Changing an antibody against a lipocalin-like protein from Enterovirga

The target is a lipocalin-like protein from Enterovirga, possibly one domain of a longer chain. Its site combines strands bearing aromatic, aliphatic and charged side chains with the surrounding loops. The binder is an antibody Fv. All structures and binding effects described here are computed, and none has been measured.

Target sequence: MANHDLADHDLTGIWQGLYSYEGIGPHVGFTATLLETGGALYGMTHEREPWAGSSDLEASLSGLRSGQAVVFTKAYSVQDEAHPPIAYDGTVSADGTEIEGTWMLSTLHRETMSGRFLMSRPERRAVERERALAERR

Starting antibody: VH: EVQLVESGGGLVQPGGSLRLSCAASGFTLSSFIMHWVRQSPGKGLEWVARIRPRKDDTRYADSVKGRFTISADTSKNTAYLQMNSLRAEDTAIYYCSRQGHVHIGGLPYWGQGTLVTVSS VL: DIQMTQSPILLSASVGDRVTITCRASQDVDSYLAWYQQRTNGSPRLLIYSAAVLLSGVPSRFSGSRSGTDFTLTISSLQPEDIADYYCQQYRSEPLTFGAGTKVEIK

Backbone model:
Amino acid sequence: MANHDLADHDLTGIWQGLYSYEGIGPHVGFTATLLETGGALYGMTHEREPWAGSSDLEASLSGLRSGQAVVFTKAYSVQDEAHPPIAYDGTVSADGTEIEGTWMLSTLHRETMSGRFLMSRPERRAVERERALAERR
Amino acid sequence: EVQLVESGGGLVQPGGSLRLSCAASGFTLSSFIMHWVRQSPGKGLEWVARIRPRKDDTRYADSVKGRFTISADTSKNTAYLQMNSLRAEDTAIYYCSRQGHVHIGGLPYWGQGTLVTVSS
Amino acid sequence: DIQMTQSPILLSASVGDRVTITCRASQDVDSYLAWYQQRTNGSPRLLIYSAAVLLSGVPSRFSGSRSGTDFTLTISSLQPEDIADYYCQQYRSEPLTFGAGTKVEIK
């Protein structure tokens, strides 16, 4: 594992995400805004409830990064029994443009669910070079 | 141990009224969308109504609008279906059902049903 | 309203057979489609949601699939305990609507 490359890629920024059910089922999109500081990871997400009468769901993220590993919890702003927190366990790609892994939830009724997720963004260094060029003008 | 128990069904004349109850245990009713679904030989399974109890947000099938009212009493952990101006076509087994958690779709919890017969 | 057209109405098969029940939505429901089993004198039991996701505790011989607005429930090897009525149900939009049902029996 090339830890120095992964540790150099700050995860702060806007990410486009997808999650799915374990090995089957549809992909559901979300957006995430992340802030990384000192190994801590914070953020917020936005997604649309997938059934009739759809409503938007907002959540906070909090967790940790160690090298290429990230672990965070998603807690919906509607904090009730129907919206348990969701655990995310993922790996940052070598170029810092993807995070992928698993999500899992457990209900108070011992129901469990899990699946996969992928988050992606444009390469950060390319964005920084473009901004630097624009600012010289 | 999620349980839903319907009660209040029975024989009623056309034009009459009946109130169904759905007593919930093993979960906090106000956290979940609750539904009434009925089943008859002529129409099969037919969605009737649902409520988001925390928001007091209700929706009804066109066939029952203006005649039926869904409600919830969070202090009793119980949902209700008030049925007025009953008609023969309302004859059915009435189920209450709880919608799933986030990411769990469909209607995973159902009661055993209560029979409503509307007949002269 | 979204109509769910389910076929066949009656399905007779032998123990061990692969059986398939189909359901067509009158308009796009994405993957917001559920399958229920109902045994004689029982309540509906959720088997599958999101077109293909098995509810915990449902035997793995059950599976679901989607192609556009066409959905299938498959039992890979029919067992005697699978004698029941089966219903599809869309939950993309209100009113929630069900198929007319398929009665499955062992011949």
């Amino acid at each position: 594992m090339a830890n120095h490359d992964l540790a150099d890629h700050d995860l702060t920024g806007i990410w486009q995400g997808l999650y799915s059910y374990e090995g089957i089922g549809p992909h559901v999109g979300f957006t995430a805004t992340l802030l990384e500081t000192g190994g801590a990871l914070y953020g917020m997400t936005h997604e649309r409830e997938p059934w009739a009468g759809s409503s938007d769901l907002e959540a906070s993220l909090s967790g940790l990064r160690s090298g290429q590993a990230v672990v965070f919890t998603k807690a919906y702003s509607v904090q009730d029994e129907a919206h348990p927190p969701i655990a995310y366990d993922g790996t940052v790609s070598a170029d810092g443009t993807e995070i992928e892994g698993t999500w899992m939830l457990s209900t108070l009724h011992r129901e469990t669910m899990s699946g996969r997720f992928l988050m992606s963004r444009p390469e950060r260094r390319a964005v920084e070079r473009e901004r630097a060029l624009a600012e010289r003008r | 141990e999620v349980q839903l128990v319907e009660s209040g069904g029975g024989l009623v004349q056309p034009g009459g009224s009946l109130r169904l109850s759905c007593a919930a245990s093993g979960f906090t009713l106000s956290s979940f969308i609750m539904h009434w679904v009925r089943q008859s030989p002529g129409k099969g399974l037919e969605w009737v109504a649902r409520i988001r109890p925390r928001k007091d947000d209700t929706r009804y099938a066109d066939s029952v609008k203006g005649r039926f009212t869904i409600s919830a009493d969070t202090s009793k952990n119980t949902a209700y279906l008030q049925m007025n101006s009953l008609r023969a076509e309302d004859t059915a087994i009435y189920y209450c059902s709880r919608q799933g958690h986030v990411h769990i779709g469909g209607l995973p919890y159902w009661g055993q049903g209560t029979l409503v017969t509307v007949s002269s | 309203d979204i109509q769910m057209t389910q076929s066949p109405i009656l399905l007779s098969a032998s123990v061990g057979d692969r059986v398939t029940i189909t359901c067509r939505a009158s308009q796009d429901v994405d993957s917001y489609l559920a399958w229920y089993q109902q045994r004689t004198n029982g309540s509906p039991r959720l088997l599958i949601y999101s077109a293909a996701v098995l509810l915990s505790g449902v035997p793995s011989r059950f599976s679901g699939s989607r192609s556009g607005t066409d959905f299938t429930l498959t039992i890979s090897s029919l067992q005697p305990e699978d004698i029941a009525d089966y219903y599809c149900q869309q939950y993309r939009s209100e009113p929630l609507t069900f198929g007319a049902g398929t009665k499955v029996e062992i011949k």

Numbering runs sequentially along each chain. Antibody residues are marked heavy or light, and unmarked residues belong to the target. Each round changes the reference, the best design so far, and is compared with it.

1. If light Y49→A/V53→G/R92→H is engineered into the antibody, the target is predicted to find it a looser partner. Light Y49, in the framework, loses its packing on Y21 and M113, and light position 53 in CDR-L2 now only grazes Y21. Light H92 in CDR-L3 adds a backbone hydrogen bond to A52, apparently too little to repay the lost nonpolar contact.

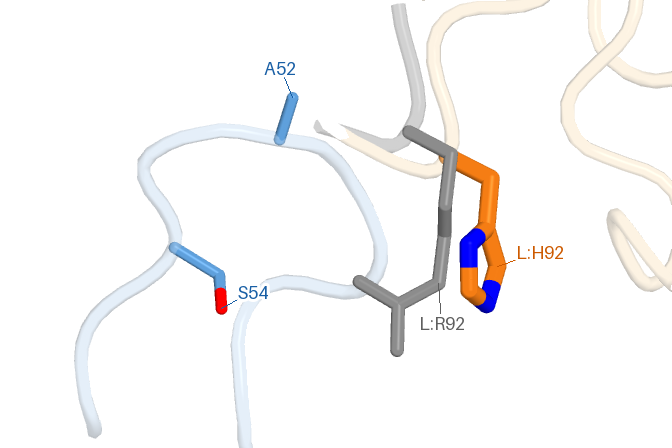
Light R92→H beside target A52 and S54, with the old side chain gray, the new one orange and target residues blue. Each close-up shows one of several predicted models, with close polar atoms joined by dashes; the text goes by what most predictions agree on, which may be fewer bonds.

2. Carrying heavy H103→K, the antibody is predicted to bind better than the reference. This CDR-H3 residue keeps its hydrogen bonds to Y19 and Y21 and its packing on Y19, W103 and L105, while trading packing on Y21 and I86 for M113. Lysine's flexible stem and charged tip plausibly suit a hydrophobic pocket with acidic E47 nearby. This becomes the reference.

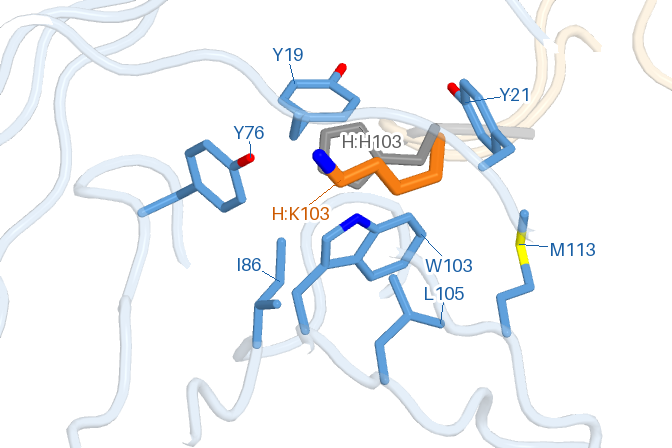
Heavy H103→K among target Y19, Y21, W103, L105 and M113.

3. With heavy F27→K/T28→K in CDR-H1, the prediction is a weaker hit than the reference. Heavy K27 packs on E81, but neither lysine forms a salt bridge with it. The side-chain hydrogen bond from heavy T28 to E81 disappears, as does the backbone bond from heavy G26 to H109. Positive charge seems a poor substitute for a well-placed hydroxyl.

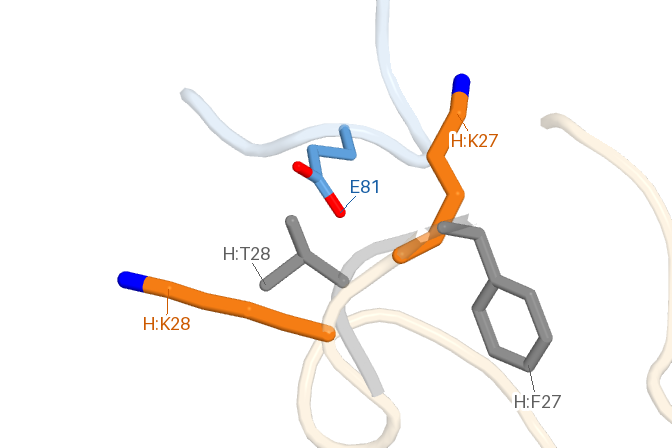
Heavy F27→K/T28→K beside target E81.

4. Given heavy K103→Y and light Y49→R/V53→F, the target is expected to hold the antibody more loosely. Heavy Y103 hydrogen-bonds to K74, Y76 and Y88 instead of Y19 and Y21. Light R49 and F53 both leave Y21, the arginine forming a salt bridge with E22. The new bonds may not compensate for the old contacts, though no change can be blamed alone.

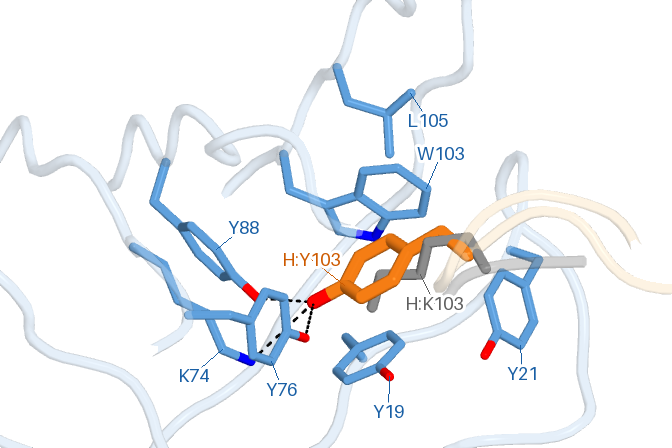
Heavy K103→Y among target Y19, Y21, K74, Y76 and Y88.

5. Carrying heavy I104→L and light Y32→V, the antibody binds better in the model. Heavy L104 packs on M113 as isoleucine did. In CDR-L1, light V32 touches W51 as well as P50, perhaps because a smaller side chain lets that target loop settle closer. The credit cannot be divided, and both changes enter the reference.

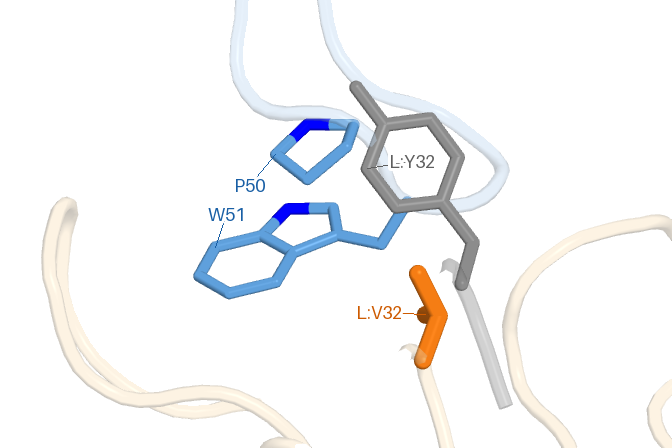
Light Y32→V against target P50 and W51.

6. Heavy G26→H gives a predicted hit comparable to the reference. Histidine keeps the hydrogen bond to H109, which uses the antibody's backbone and so needs no particular side chain. The reference keeps glycine.

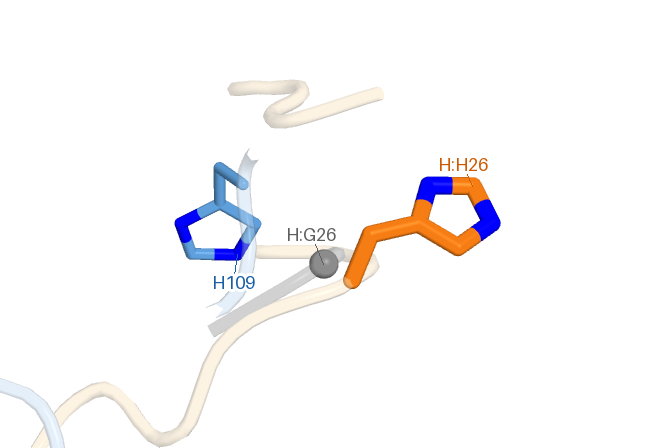
Heavy G26→H beside target H109.

7. If heavy V102→W and light A52→F are introduced, the target is predicted to find a looser partner. The tryptophan keeps valine's contacts with Y76, A82 and H83 and reaches Y19, E47, E49 and L57, while light F52 adds H27. However, heavy K103 loses the salt bridge it makes with E47 in the reference, suggesting that the large ring crowds its neighbor.

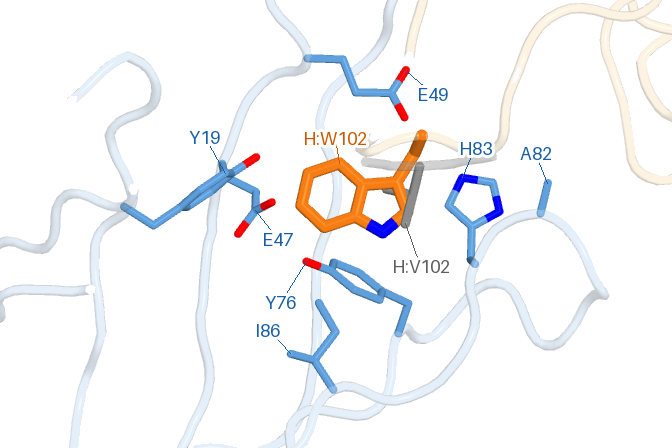
Heavy V102→W among target Y19, E47, E49, Y76 and H83.

8. Carrying heavy S31→I/F32→D, the antibody is predicted to bind far worse. The original residues rest on D80, E81 and A82, but the variant cannot be placed with confidence, so its contacts are unknown. Swapping an aromatic ring for a negative charge beside this acidic loop is a plausible cause.

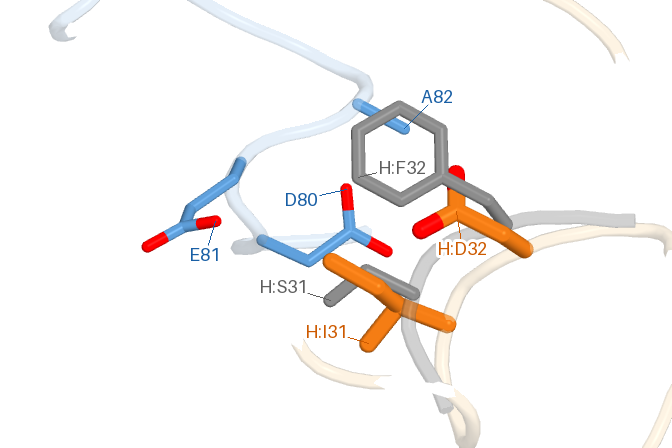
Heavy S31→I/F32→D with target D80, E81 and A82.

9. With heavy R52→N/L104→F and light S93→H, the computed result is a comparable hit. Heavy position 52 in CDR-H2 loses its hydrogen bond to the G53 backbone, heavy F104 still packs on M113, and light H93 only brushes A52. Heavy K103 loses its salt bridges and its bond to Y19 but gains other contacts, which may balance out. None of the changes is kept.

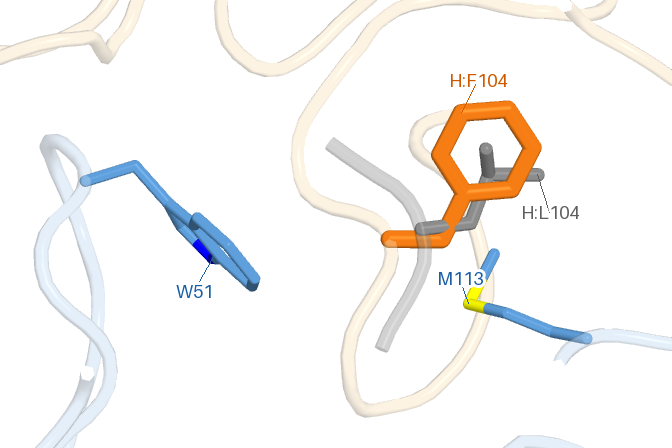
Heavy L104→F near target W51 and M113.

10. If light Y49→F/Y91→M/R92→Y is built in, the target is predicted to find a tighter partner. Light F49 covers Y21 and M113 without needing a hydroxyl. Light M91 keeps the backbone bond to A52 but leaves W51, and light Y92 gives up hydrogen bonds to P50 and A52. These contacts do not explain the gain. All three changes join the reference.

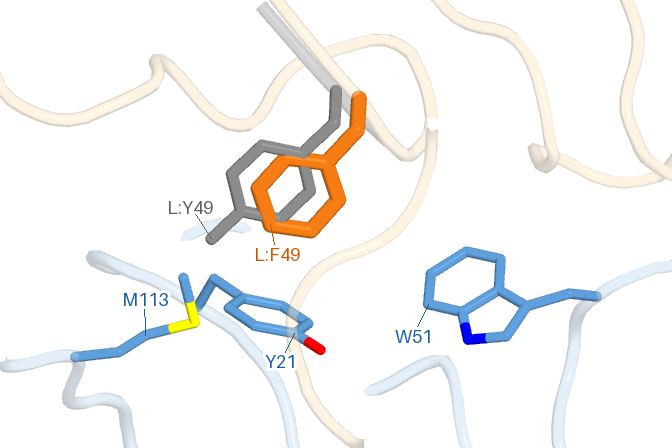
Light Y49→F near target Y21, W51 and M113.

11. Carrying heavy F27→Y/G105→A and light L96→V, the antibody is expected to bind like the reference. Heavy Y27 now packs on H109 and heavy A105 on W51, while light V96 loses a faint contact with A52. The added packing brings no net benefit, so the reference stands.

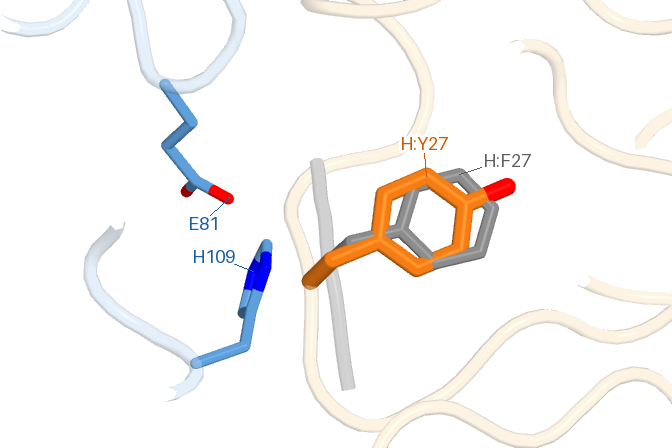
Heavy F27→Y near target E81 and H109.

12. Heavy L104→P/Y109→L with light S50→R is predicted to be a far weaker hit. Proline barely reaches M113, and heavy L109 cannot make tyrosine's hydrogen bond to E111. Light R50 gains packing on Y21, but light V32 leaves P50. Proline may also distort CDR-H3, though its effect is not isolated.

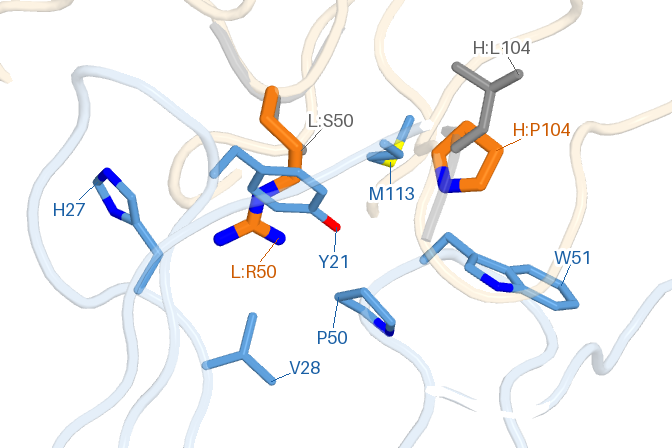
Light S50→R and heavy L104→P near target Y21, P50, W51 and M113.

13. If heavy F32→L is made alone, the target is predicted to find a far looser partner. Leucine still packs on E81 and A82, yet heavy T28 loses its hydrogen bonds to E81 and heavy G26 its bond to H109. New contacts, including a salt bridge from heavy R98 to E111, do not compensate. The aromatic ring probably holds CDR-H1 in position.

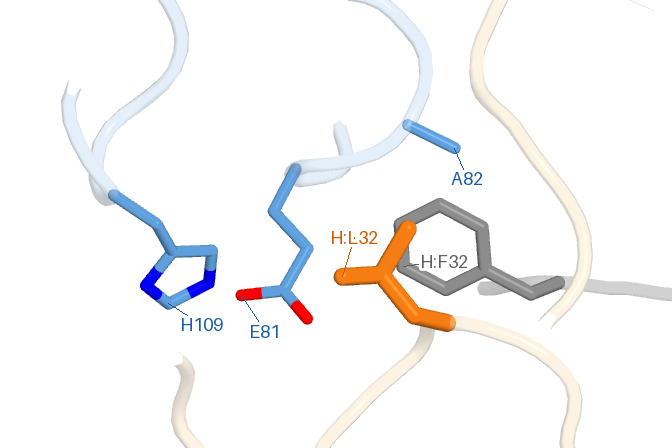
Heavy F32→L near target E81, A82 and H109.

14. Carrying heavy R52→M/L104→Q, the antibody binds like the reference in the model. Methionine packs on G53 instead of hydrogen-bonding to it, and glutamine's stem still rests on M113. Both positions appear tolerant, but neither change is kept.

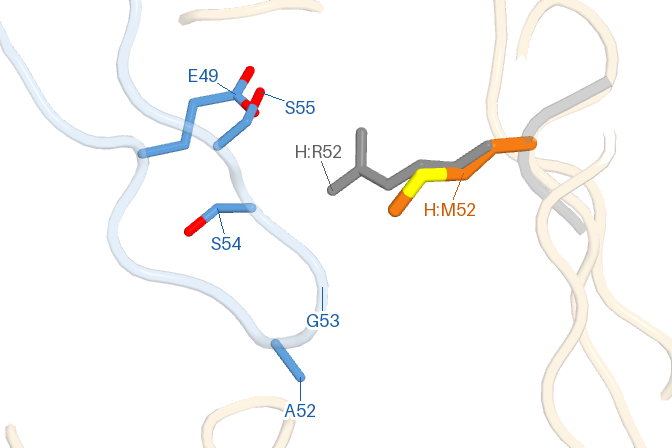
Heavy R52→M beside target A52, G53 and S54.

15. With heavy F32→R/H101→V and light S93→I, the prediction is a far weaker hit. Heavy R32 keeps A82 but loses E81, despite their opposite charges. Heavy V101 retains A82 and T107 but falls short of L105 and M113, and light I93 stays peripheral. Given round 13, losing the phenylalanine could be explanation enough.

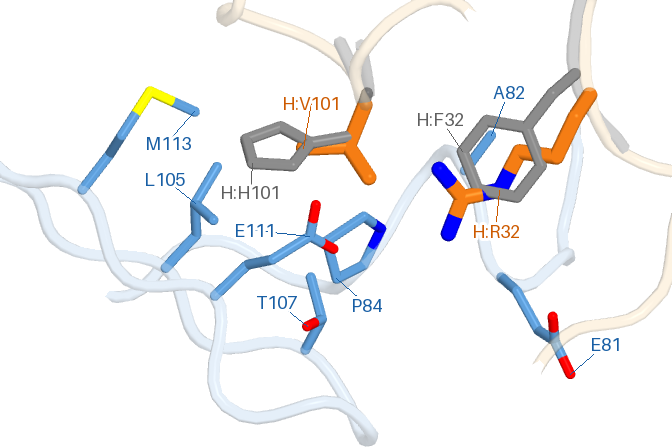
Heavy H101→V/F32→R near target E81, A82, L105, T107 and M113.

16. If light S93→F is introduced, the target is expected to find an unchanged partner. Like serine, phenylalanine only skims A52, so its extra surface seems to go unused. The reference keeps serine.

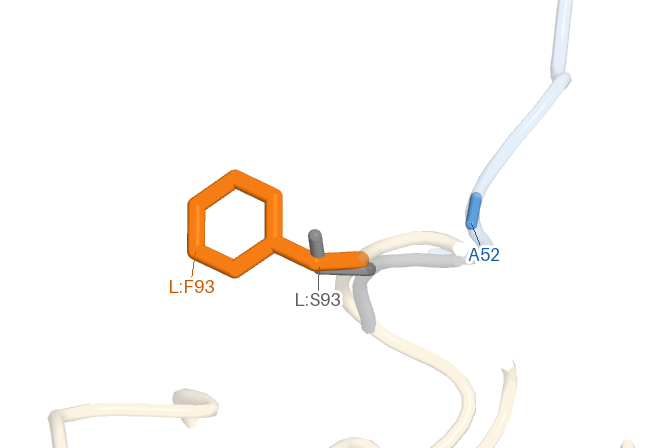
Light S93→F beside target A52.

17. Carrying heavy R52→N/V102→R, the antibody is predicted to bind worse. Heavy N52 loses the bond to G53, as it did without net cost in round 9. Heavy R102 hydrogen-bonds to Y19 and Y76 and pairs with E47, while heavy K103 loses that salt bridge and heavy L104 leaves M113. Like tryptophan, a large residue here seems to gain contacts at its neighbors' expense.

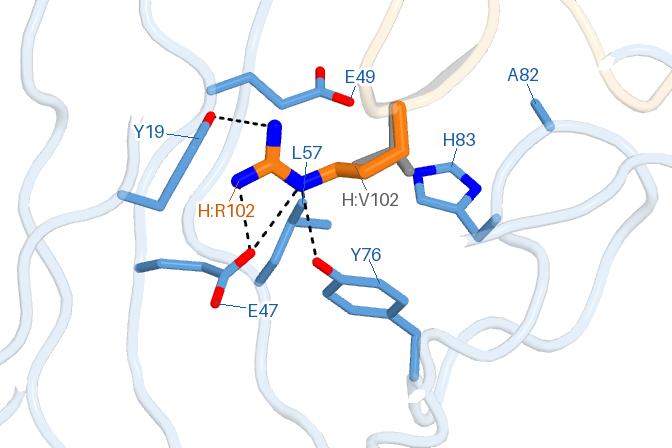
Heavy V102→R among target Y19, E47, Y76 and H83.

The best design comes from round 10 and carries heavy H103→K/I104→L and light Y32→V/Y49→F/Y91→M/R92→Y. It is predicted to bind far better than the starting antibody, through a confidently modelled interface.

Final antibody: VH: EVQLVESGGGLVQPGGSLRLSCAASGFTLSSFIMHWVRQSPGKGLEWVARIRPRKDDTRYADSVKGRFTISADTSKNTAYLQMNSLRAEDTAIYYCSRQGHVKLGGLPYWGQGTLVTVSS VL: DIQMTQSPILLSASVGDRVTITCRASQDVDSVLAWYQQRTNGSPRLLIFSAAVLLSGVPSRFSGSRSGTDFTLTISSLQPEDIADYYCQQMYSEPLTFGAGTKVEIK

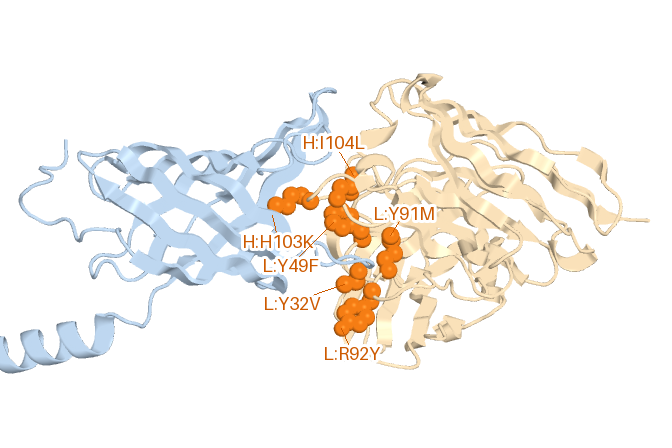
The final complex, with the target pale blue, the antibody pale orange and side chains that differ from the start as orange spheres.

The predictions favor an interface centered on CDR-H3. Lysine at heavy 103 reaches among Y19, I86, W103 and L105 and pairs with E47, despite the like charge of K74 nearby. Beside it, the favored design has a compact valine at heavy 102, histidine at heavy 101, a side chain covering M113 at heavy 104, and tyrosine at heavy 109 bonding to E111. The acidic loop around E81 appears to want phenylalanine at heavy 32, supported by the hydroxyl of heavy T28. On the light chain, the models favor an aromatic ring at 49 over Y21 and M113, and a small nonpolar residue at 32 against P50 and W51, though both arrived alongside other changes.

Heavy 26, heavy 52 and light 93 appear tolerant. The predictions argue most firmly against replacing heavy F32, and more tentatively against bulk at heavy 102, proline at heavy 104, lysines at heavy 27 and 28, and stripping the light chain's packing from Y21.